The target, an HTH DNA binding protein (or possibly one domain of it): MATDVNPAGYIETVPVRPHTDQQSRDAAAEEMRAEMARRKVGMNELARRIGKDPKWVQNRANGRTSITVEDIPLLAAGLGMSPQDLGHALVNQLPVIEL

The starting design, a 73-residue minibinder: QERRVLRLSLEEFDALIALVAEGVPPGMRAVLEGRRRKGSPTIRLEVRVADGRPPSDEAVRRARDEIERYAAR

The two are predicted to dock like this:
């Protein structure tokens, strides 16, 4: 029985869950701050390194704005990490769910 | 009040990161607003187009094809 191949299984339409969404933003933001702290890179310095406003960095580091996959290579460059290392650190903090 | 989520293996996630780092846009953004199922090899990431709207099925299919093509390198 074929259970692995489902084009719809690669993308889903799910209800918005505001509490869970904020948990995800907070978890990713906390890990971003932890990586910054390990490397002693403050928000103003990170912003300067990557050519962004300090507010852009603050919003992601405090969970006000979602971190996107597009942001990962830029943040990683400013932190001196490989994009994959940062990506794994961030997604490993996402909430574990039961369906 | 619905959203579109992309299910990716960690290998596919790595490919997506590499694709974006090389400057080849997938035609949509994947945000780290998702969850992992305990014991599952996949992650779920919300996807949006640049203006924040949900992507069309066609856009998702194209991005998926690019991710798979890149991962096969």
């Amino acid at each position: 029985m074929a259970t692995d191949v489902n084009p719809a299984g690669y993308i889903e339409t799910v209800p918005v869950r505001p509490h869970t969404d904020q948990q995800s933003r907070d978890a990713a933001a906390e890990e971003m701050r932890a990586e910054m702290a390990r490397r002693k890179v403050g928000m103003n310095e990170l912003a300067r390194r990557i050519g962004k406003d300090p507010k852009w960095v603050q919003n992601r580091a405090n969970g006000r704005t979602s971190i996107t996959v597009e942001d990962i290579p830029l943040l990683a460059a400013g932190l001196g990490m490989s994009p994959q290392d940062l990506g794994h650190a961030l997604v490993n903090q996402l909430p574990v769910i039961e369906l | 009040q619905e959203r579109r989520v992309l299910r990716l293996s960690l290998e596919e996630f790595d490919a997506l990161i590499a694709l974006v780092a090389e400057g080849v846009p997938p035609g949509m953004r994947a945000v780290l607003e998702g969850r992992r199922r305990k014991g599952s090899p996949t992650i779920r990431l919300e996807v949006r187009v640049a203006d924040g709207r949900p992507p069309s099925d066609e856009a998702v299919r194209r991005a998926r094809d690019e991710i798979e093509r890149y991962a096969a390198r």

The binder's first strand pairs with the target backbone around E12 to V16. Its first helix lies across a largely hydrophobic patch that includes target V69, I72, P73, P83 and V91. Its second strand runs past target S66 to V69 and on to the loop around P95 and I97. All structures and changes in binding described here are computed, and none has been checked by measurement.

## Variant 1: A30, R44 and V60

The substitutions are A30→V, R44→V and V60→M. On the second strand, A30 touches target V69 and shares a backbone hydrogen bond with it. R44 forms a salt bridge with target E12, and V60 contacts target I11.

The variant scores above the start and becomes the parent, the design on which further substitutions are made. V30 keeps both interactions, while V44 and M60 have no lasting contact. Valine suits a strand and offers more hydrophobic surface, which may help, though its share of the gain is unknown.

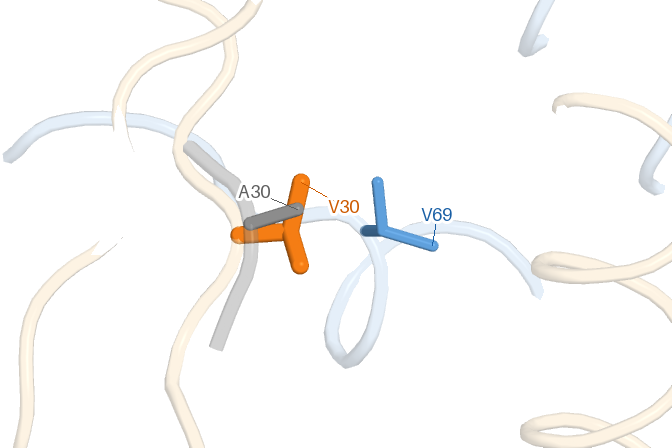
A30→V beside target V69, with the old side chain in gray, the new one in orange and the target in blue. Here and below, any dashes link polar atoms that lie close in one sampled model; the description keeps to bonds found in a majority of the models.

## Variant 2: L8, E12, M28 and L45

L8→S, E12→V, M28→Y and L45→F alter residues with little hold on the target. Binder L8 and E12 make no regular contact, M28 grazes target E70, and L45 grazes target V69 and L94.

Predicted binding is sharply reduced. S8 and V12 both reach target A8, Y28 stays marginal, and F45 loses touch. These contacts do not explain the drop; replacing the leucines may disturb the binder's own core.

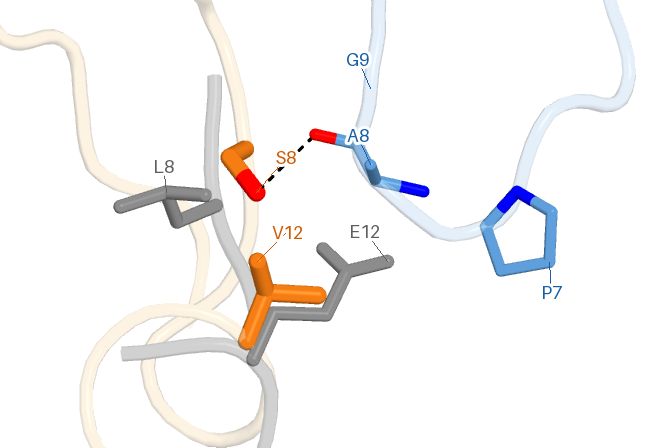
L8→S and E12→V near target P7, A8 and G9.

## Variant 3: R7, A18, R48 and E68

This variant combines R7→D, A18→V, R48→H and E68→R. R7 makes a salt bridge with target E12. A18 and R48 only brush target Q84 and S66, respectively, and E68 is out of contact.

It scores below the parent. D7 puts a negative charge beside target E12, while the other new residues contribute little at the interface. Turning attraction into repulsion is the likeliest cause.

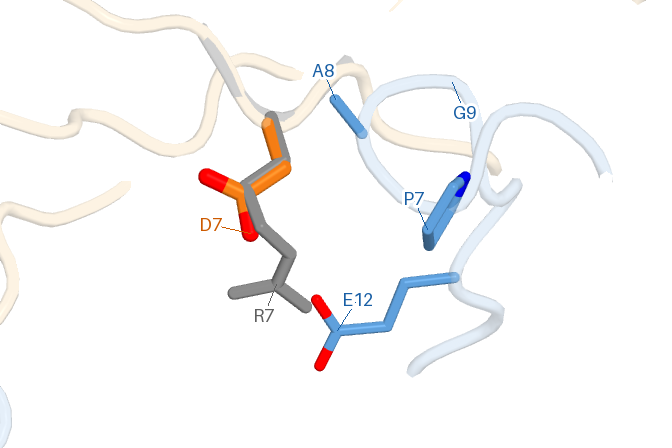
R7→D with target P7, A8, G9 and E12.

## Variant 4: F13 and E68

F13→R comes with E68→M. From the first helix, F13 rests against target G87, H88 and V91, whereas E68 has no partner on the target.

The result is expected to be a much weaker binder. R13 still touches V91 and hydrogen bonds to target N92, but leaves G87 and H88. M68 makes no contact. A new hydrogen bond is probably poor compensation for putting a charge on this greasy surface.

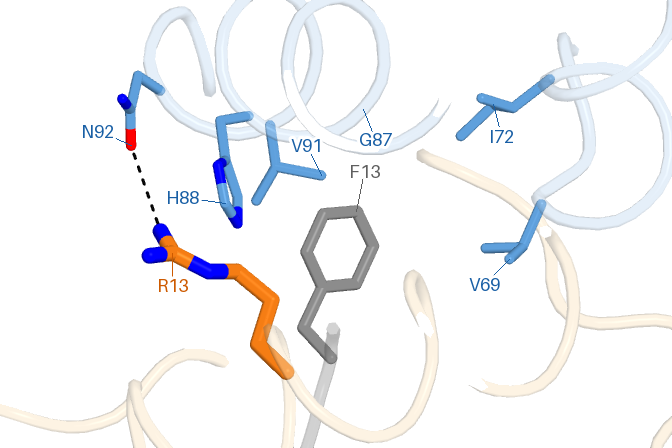
F13→R among target V69, I72, G87, H88, V91 and N92.

## Variant 5: M28 and V31

The substitutions here are M28→F, at a loop residue that skims target E70, and V31→T, at a strand residue touching target S66.

Predicted binding is improved, and both join the parent. The new residues keep much the same contacts, and binder V5 gains one with target V14. Threonine retains valine's branched shape while being more polar, which may suit a serine neighbor, but the contacts offer no clear explanation.

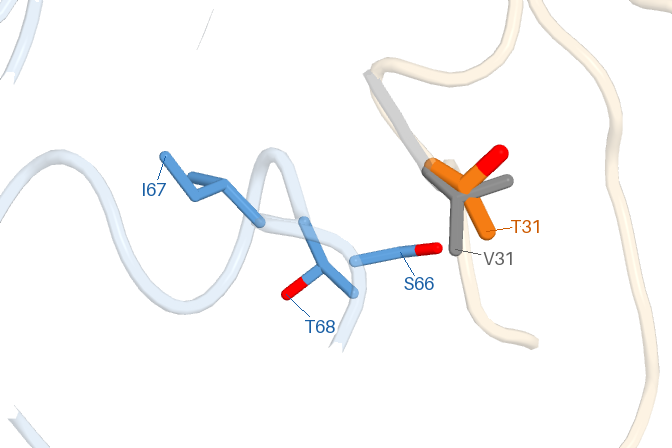
V31→T alongside target S66, I67 and T68.

## Variant 6: Q1, L6, I17 and T31

Q1→M, L6→V, I17→N and T31→N are made together. Q1 touches target V16, L6 lightly meets target Y10, and T31 touches target S66. I17 nestles against target I72, P83 and Q84.

This scores far below the parent. M1, V6 and N31 keep their neighbors. N17 retains I72 and hydrogen bonds to the P83 backbone, but a polar amide in this hydrophobic hollow is a plausible source of the loss.

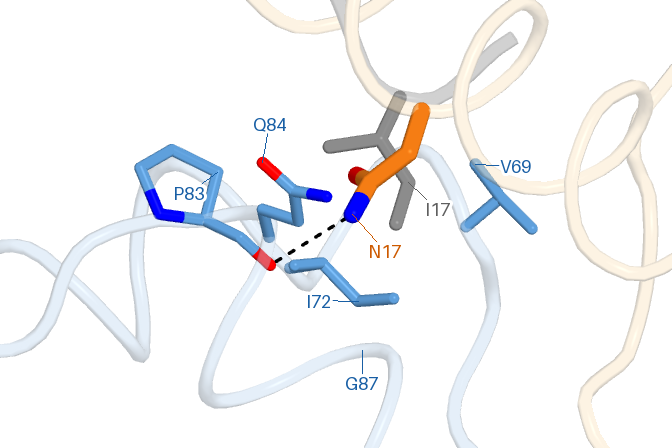
I17→N with target V69, I72, P83, Q84 and G87.

## Variant 7: R4, E33, R36 and I43

R4→P, E33→L, R36→V and I43→V span three strands. R4 touches target I11, and I43 touches target V91. E33 bonds to target R25 and S66 but lies near the like charge of target D21. R36 contacts target N92 and pairs with the backbone of target P95 and I97.

The variant is expected to be a stronger binder and becomes the parent. The pose shifts: L33 meets target I97 and makes a backbone hydrogen bond to target S24, V36 meets target L99, and binder R35 now pairs with P95 and I97. V43 keeps V91, while P4 has only glancing contacts. Relieving repulsion and adding hydrophobic contact could both contribute.

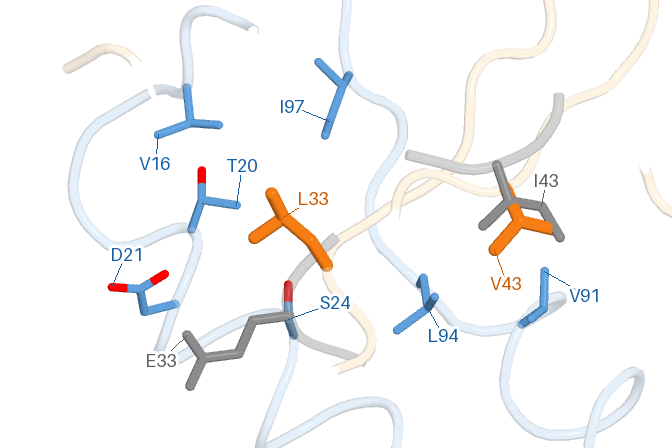
E33→L and I43→V with target V16, T20, D21, S24, V91, L94 and I97.

## Variant 8: R3, V5 and A21

Next come R3→Y, V5→S and A21→V. R3 pairs with the backbone of target V14, touches target V16 and forms a salt bridge with target D21. V5 lies along target E12, T13 and V14, and A21 touches target P73.

Predicted binding falls steeply. Y3 and S5 keep their backbone pairing, but the salt bridge goes and S5 covers less of the target strand. V21 adds target P83. Backbone pairing probably needs support from the side chains above it.

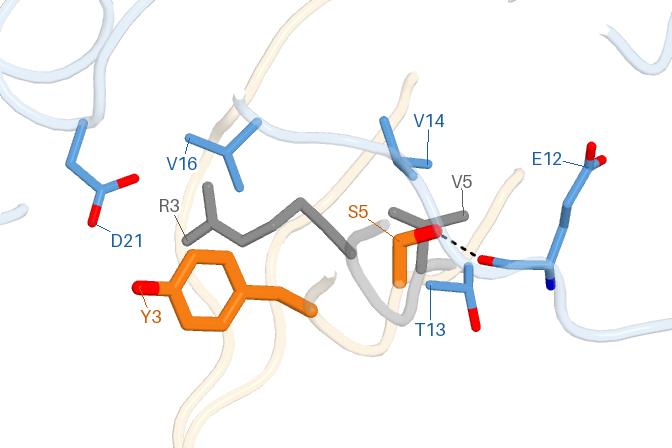
V5→S and R3→Y along target E12, T13, V14, V16 and D21.

## Variant 9: R3, D14 and R35

R3→T, D14→Q and R35→H replace charged residues. R3 bridges to target D21, D14 hydrogen bonds to target Q84 and H88, and R35 runs along target L94 to I97.

The variant lands far below the parent. T3 keeps only its backbone pairing, Q14 loses H88, and H35 stays paired but gives up target V96 while reaching target V91. Any of these losses could matter, though the missing D21 salt bridge is shared with variant 8.

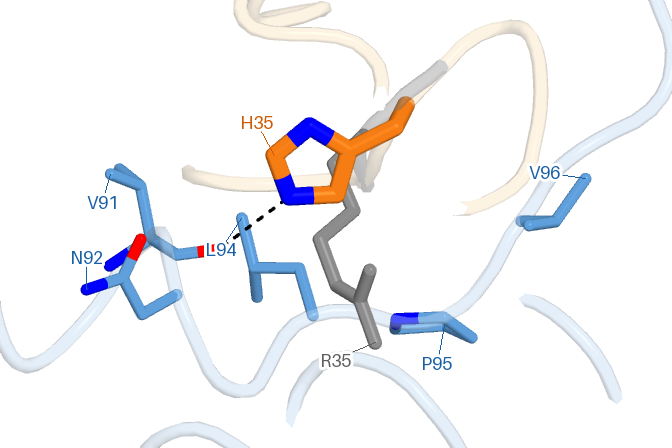
R35→H near target V91, N92, L94, P95 and V96.

## Variant 10: F13 and P26

F13→L changes a residue lying on target G87 and V91, and P26→I changes a loop residue at the fringe of target E70.

Predicted binding is essentially unchanged, and the parent stays. L13 holds V91 but not G87, and I26 remains peripheral. Set beside the arginine in variant 4, this suggests that hydrophobic character matters more at position 13 than an aromatic ring.

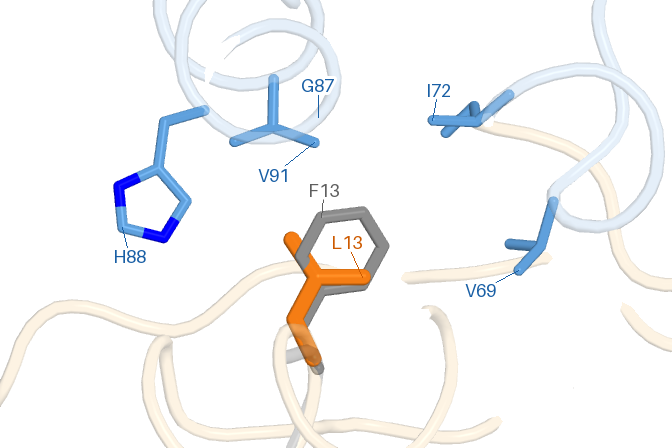
F13→L facing target V69, I72, G87, H88 and V91.

## Variant 11: P4 and P26

P4→R restores the starting residue and is paired with P26→L. P4 brushes target I11, E12 and T13, and P26 brushes target E70.

This is expected to be a weaker binder. Neither new side chain gains a firm contact, and binder E2 loses its hydrogen bond to target T13 and its contact with target P15. Since position 26 tolerated isoleucine, position 4 is the likelier cause: proline may hold the strand in a useful shape.

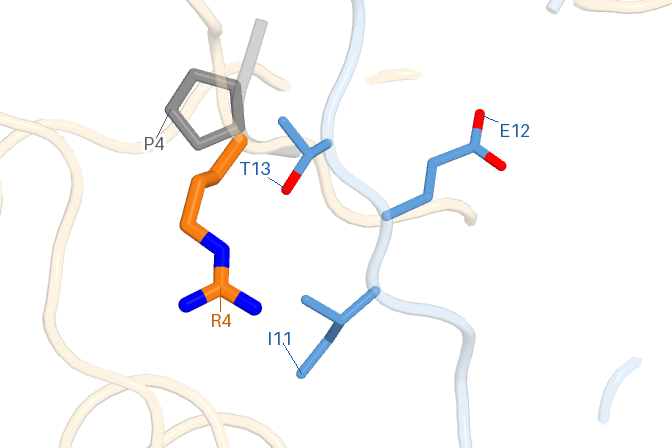
P4→R beside target I11, E12 and T13.

## Variant 12: I17, L32 and R35

The substitutions are I17→Y, L32→M and R35→L. I17 contacts target I72 and P83, and L32 contacts target L90 and L94. R35 hydrogen bonds to the L94 backbone and touches target V96.

Predicted binding is greatly reduced, even though Y17 spreads onto target V69, P73 and Q84, and M32 adds target I67 and I72. L35 keeps only backbone pairing, and binder R7 loses its salt bridge. Tyrosine may be too large for the hollow, or the arginine at 35 may be needed.

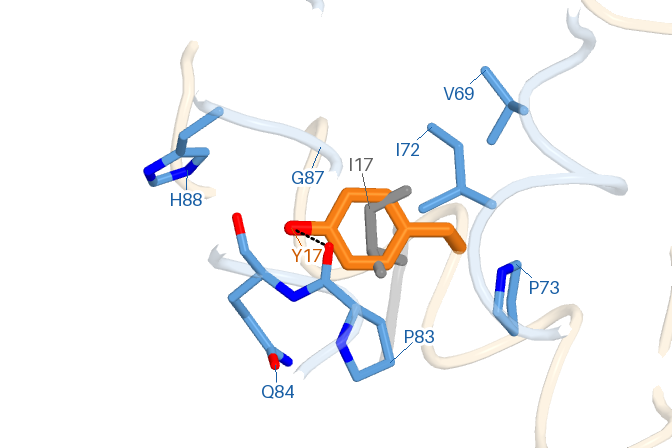
I17→Y among target V69, I72, P73, P83, Q84, G87 and H88.

## Variant 13: E2, P54 and D57

This one carries E2→Q, P54→D and D57→W. E2 hydrogen bonds to target T13 and touches target P15. P54 skims target I11, and D57, on the second helix, touches target Y10.

It scores below the parent. Q2 keeps the T13 bond and trades P15 for the backbone of target V14, D54 loses contact, and W57 covers both Y10 and I11. The contacts leave the decline unexplained.

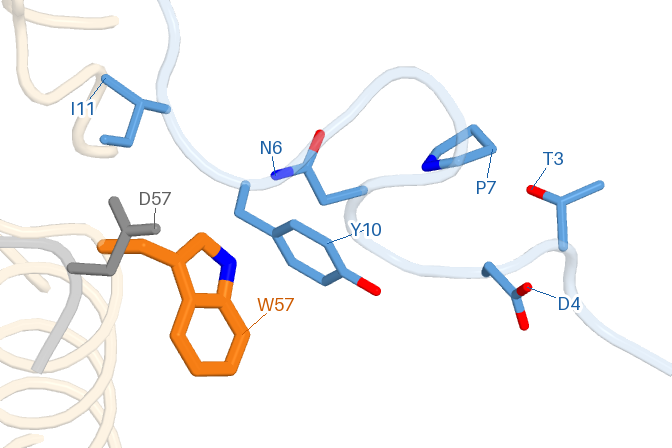
D57→W near target T3, D4, N6, P7, Y10 and I11.

## Variant 14: P4, L10, V30 and D57

P4→R returns with L10→T, V30→M and D57→Q. P4 and L10 sit lightly against the target strand and target H88, respectively. V30 pairs with target V69, and D57 touches target Y10.

Predicted binding is reduced. R4 bonds to target T13, T10 contacts H88, M30 keeps V69, and Q57 leaves Y10. Binder E2 loses the same interactions as in variant 11, again suggesting a role for the proline.

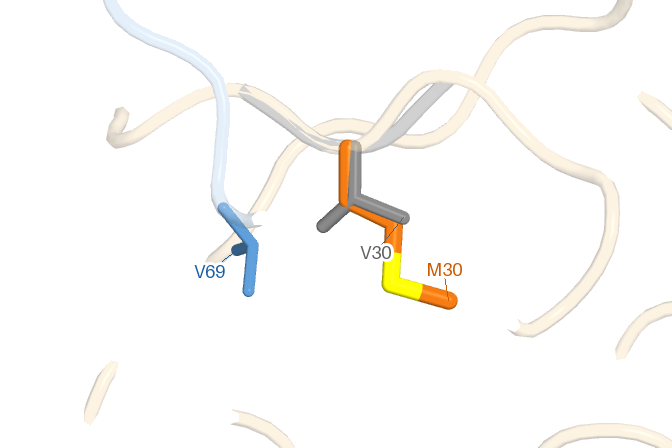
V30→M next to target V69.

## Variant 15: P4, V5 and F13

P4→E and V5→H alter the first strand, where P4 grazes the target and V5 pairs with target E12 and touches target T13 and V14. F13→Y adds a hydroxyl to the ring on target G87 and V91.

A weaker binder is predicted. Y13 keeps both contacts and hydrogen bonds to the G87 backbone. E4 and H5 have no lasting contact, and binder Q1 and E2 lose their hydrogen bonds, so a loosened first strand is the probable cause.

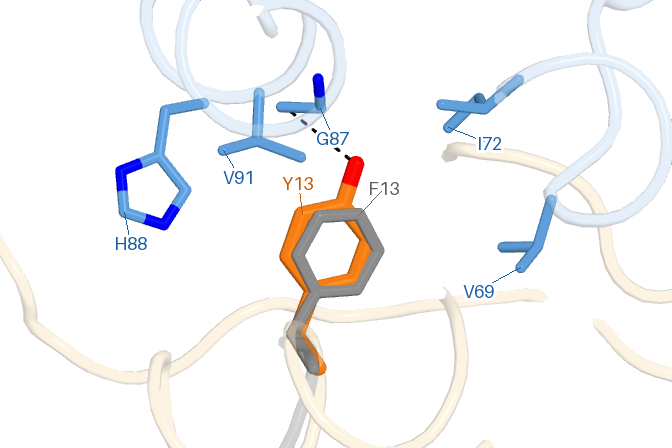
F13→Y with target V69, I72, G87, H88 and V91.

## Variant 16: Q1 and G34

Q1→V changes the residue paired with the backbone of target V16. G34→M adds a side chain where glycine passes close to target L94, P95 and I97.

The variant scores far below the parent. V1 keeps its pairing. M34 contacts target T20 and I97, while binder L33 and V44 both lose I97. The methionine may wedge into space that the target loop needs, although the change at position 1 cannot be ruled out.

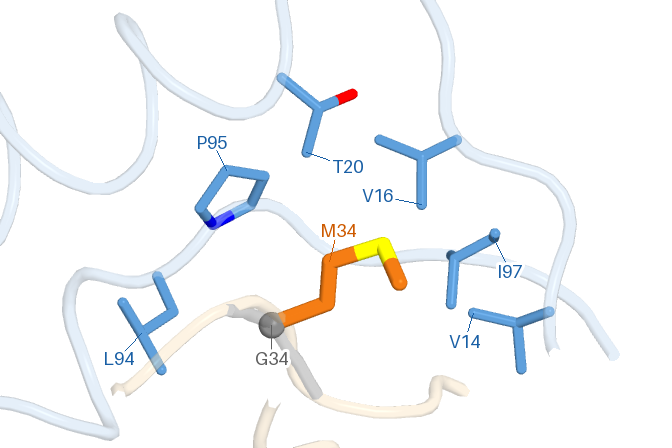
G34→M among target V14, V16, T20, L94, P95 and I97.

## What this target wants

The best design is variant 7, which carries R4→P, M28→F, A30→V, V31→T, E33→L, R36→V, I43→V, R44→V and V60→M. It scores far above the start, with a confidently predicted interface.

Its sequence: QERPVLRLSLEEFDALIALVAEGVPPGFRVTLLGRVRKGSPTVVLEVRVADGRPPSDEAMRRARDEIERYAAR

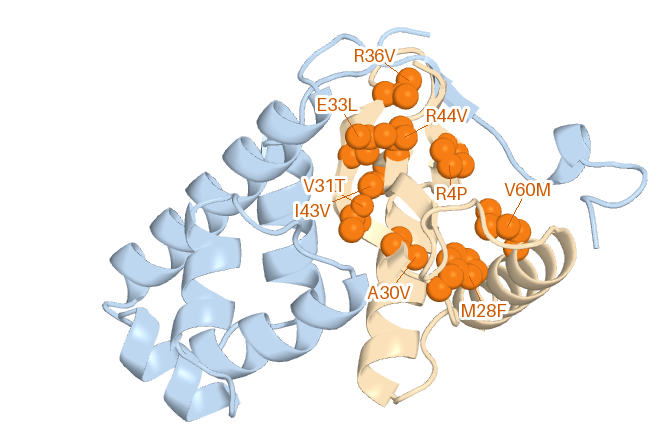
The final complex, with the target in pale blue, the binder in pale orange and the side chains that differ from the start as orange spheres.

Because the substitutions came in groups, the lessons for single positions are inferences. On the binder's first strand, the predictions favor backbone pairing backed by proline at 4, valine at 5, and arginines at 3 and 7 opposite target D21 and E12. On the first helix, they favor phenylalanine or leucine at 13 against target V91, aspartate at 14 beside target H88, and isoleucine at 17 against target I72 and P83.

On the second strand, they favor hydrophobic residues at 30, 32, 33 and 36, facing target V69, L90, I97 and L99, with glycine at 34 and arginine at 35 along the target loop. They disfavor acidic side chains near target E12 or D21, a charge at 13, a polar or bulky residue at 17, and added bulk at 34.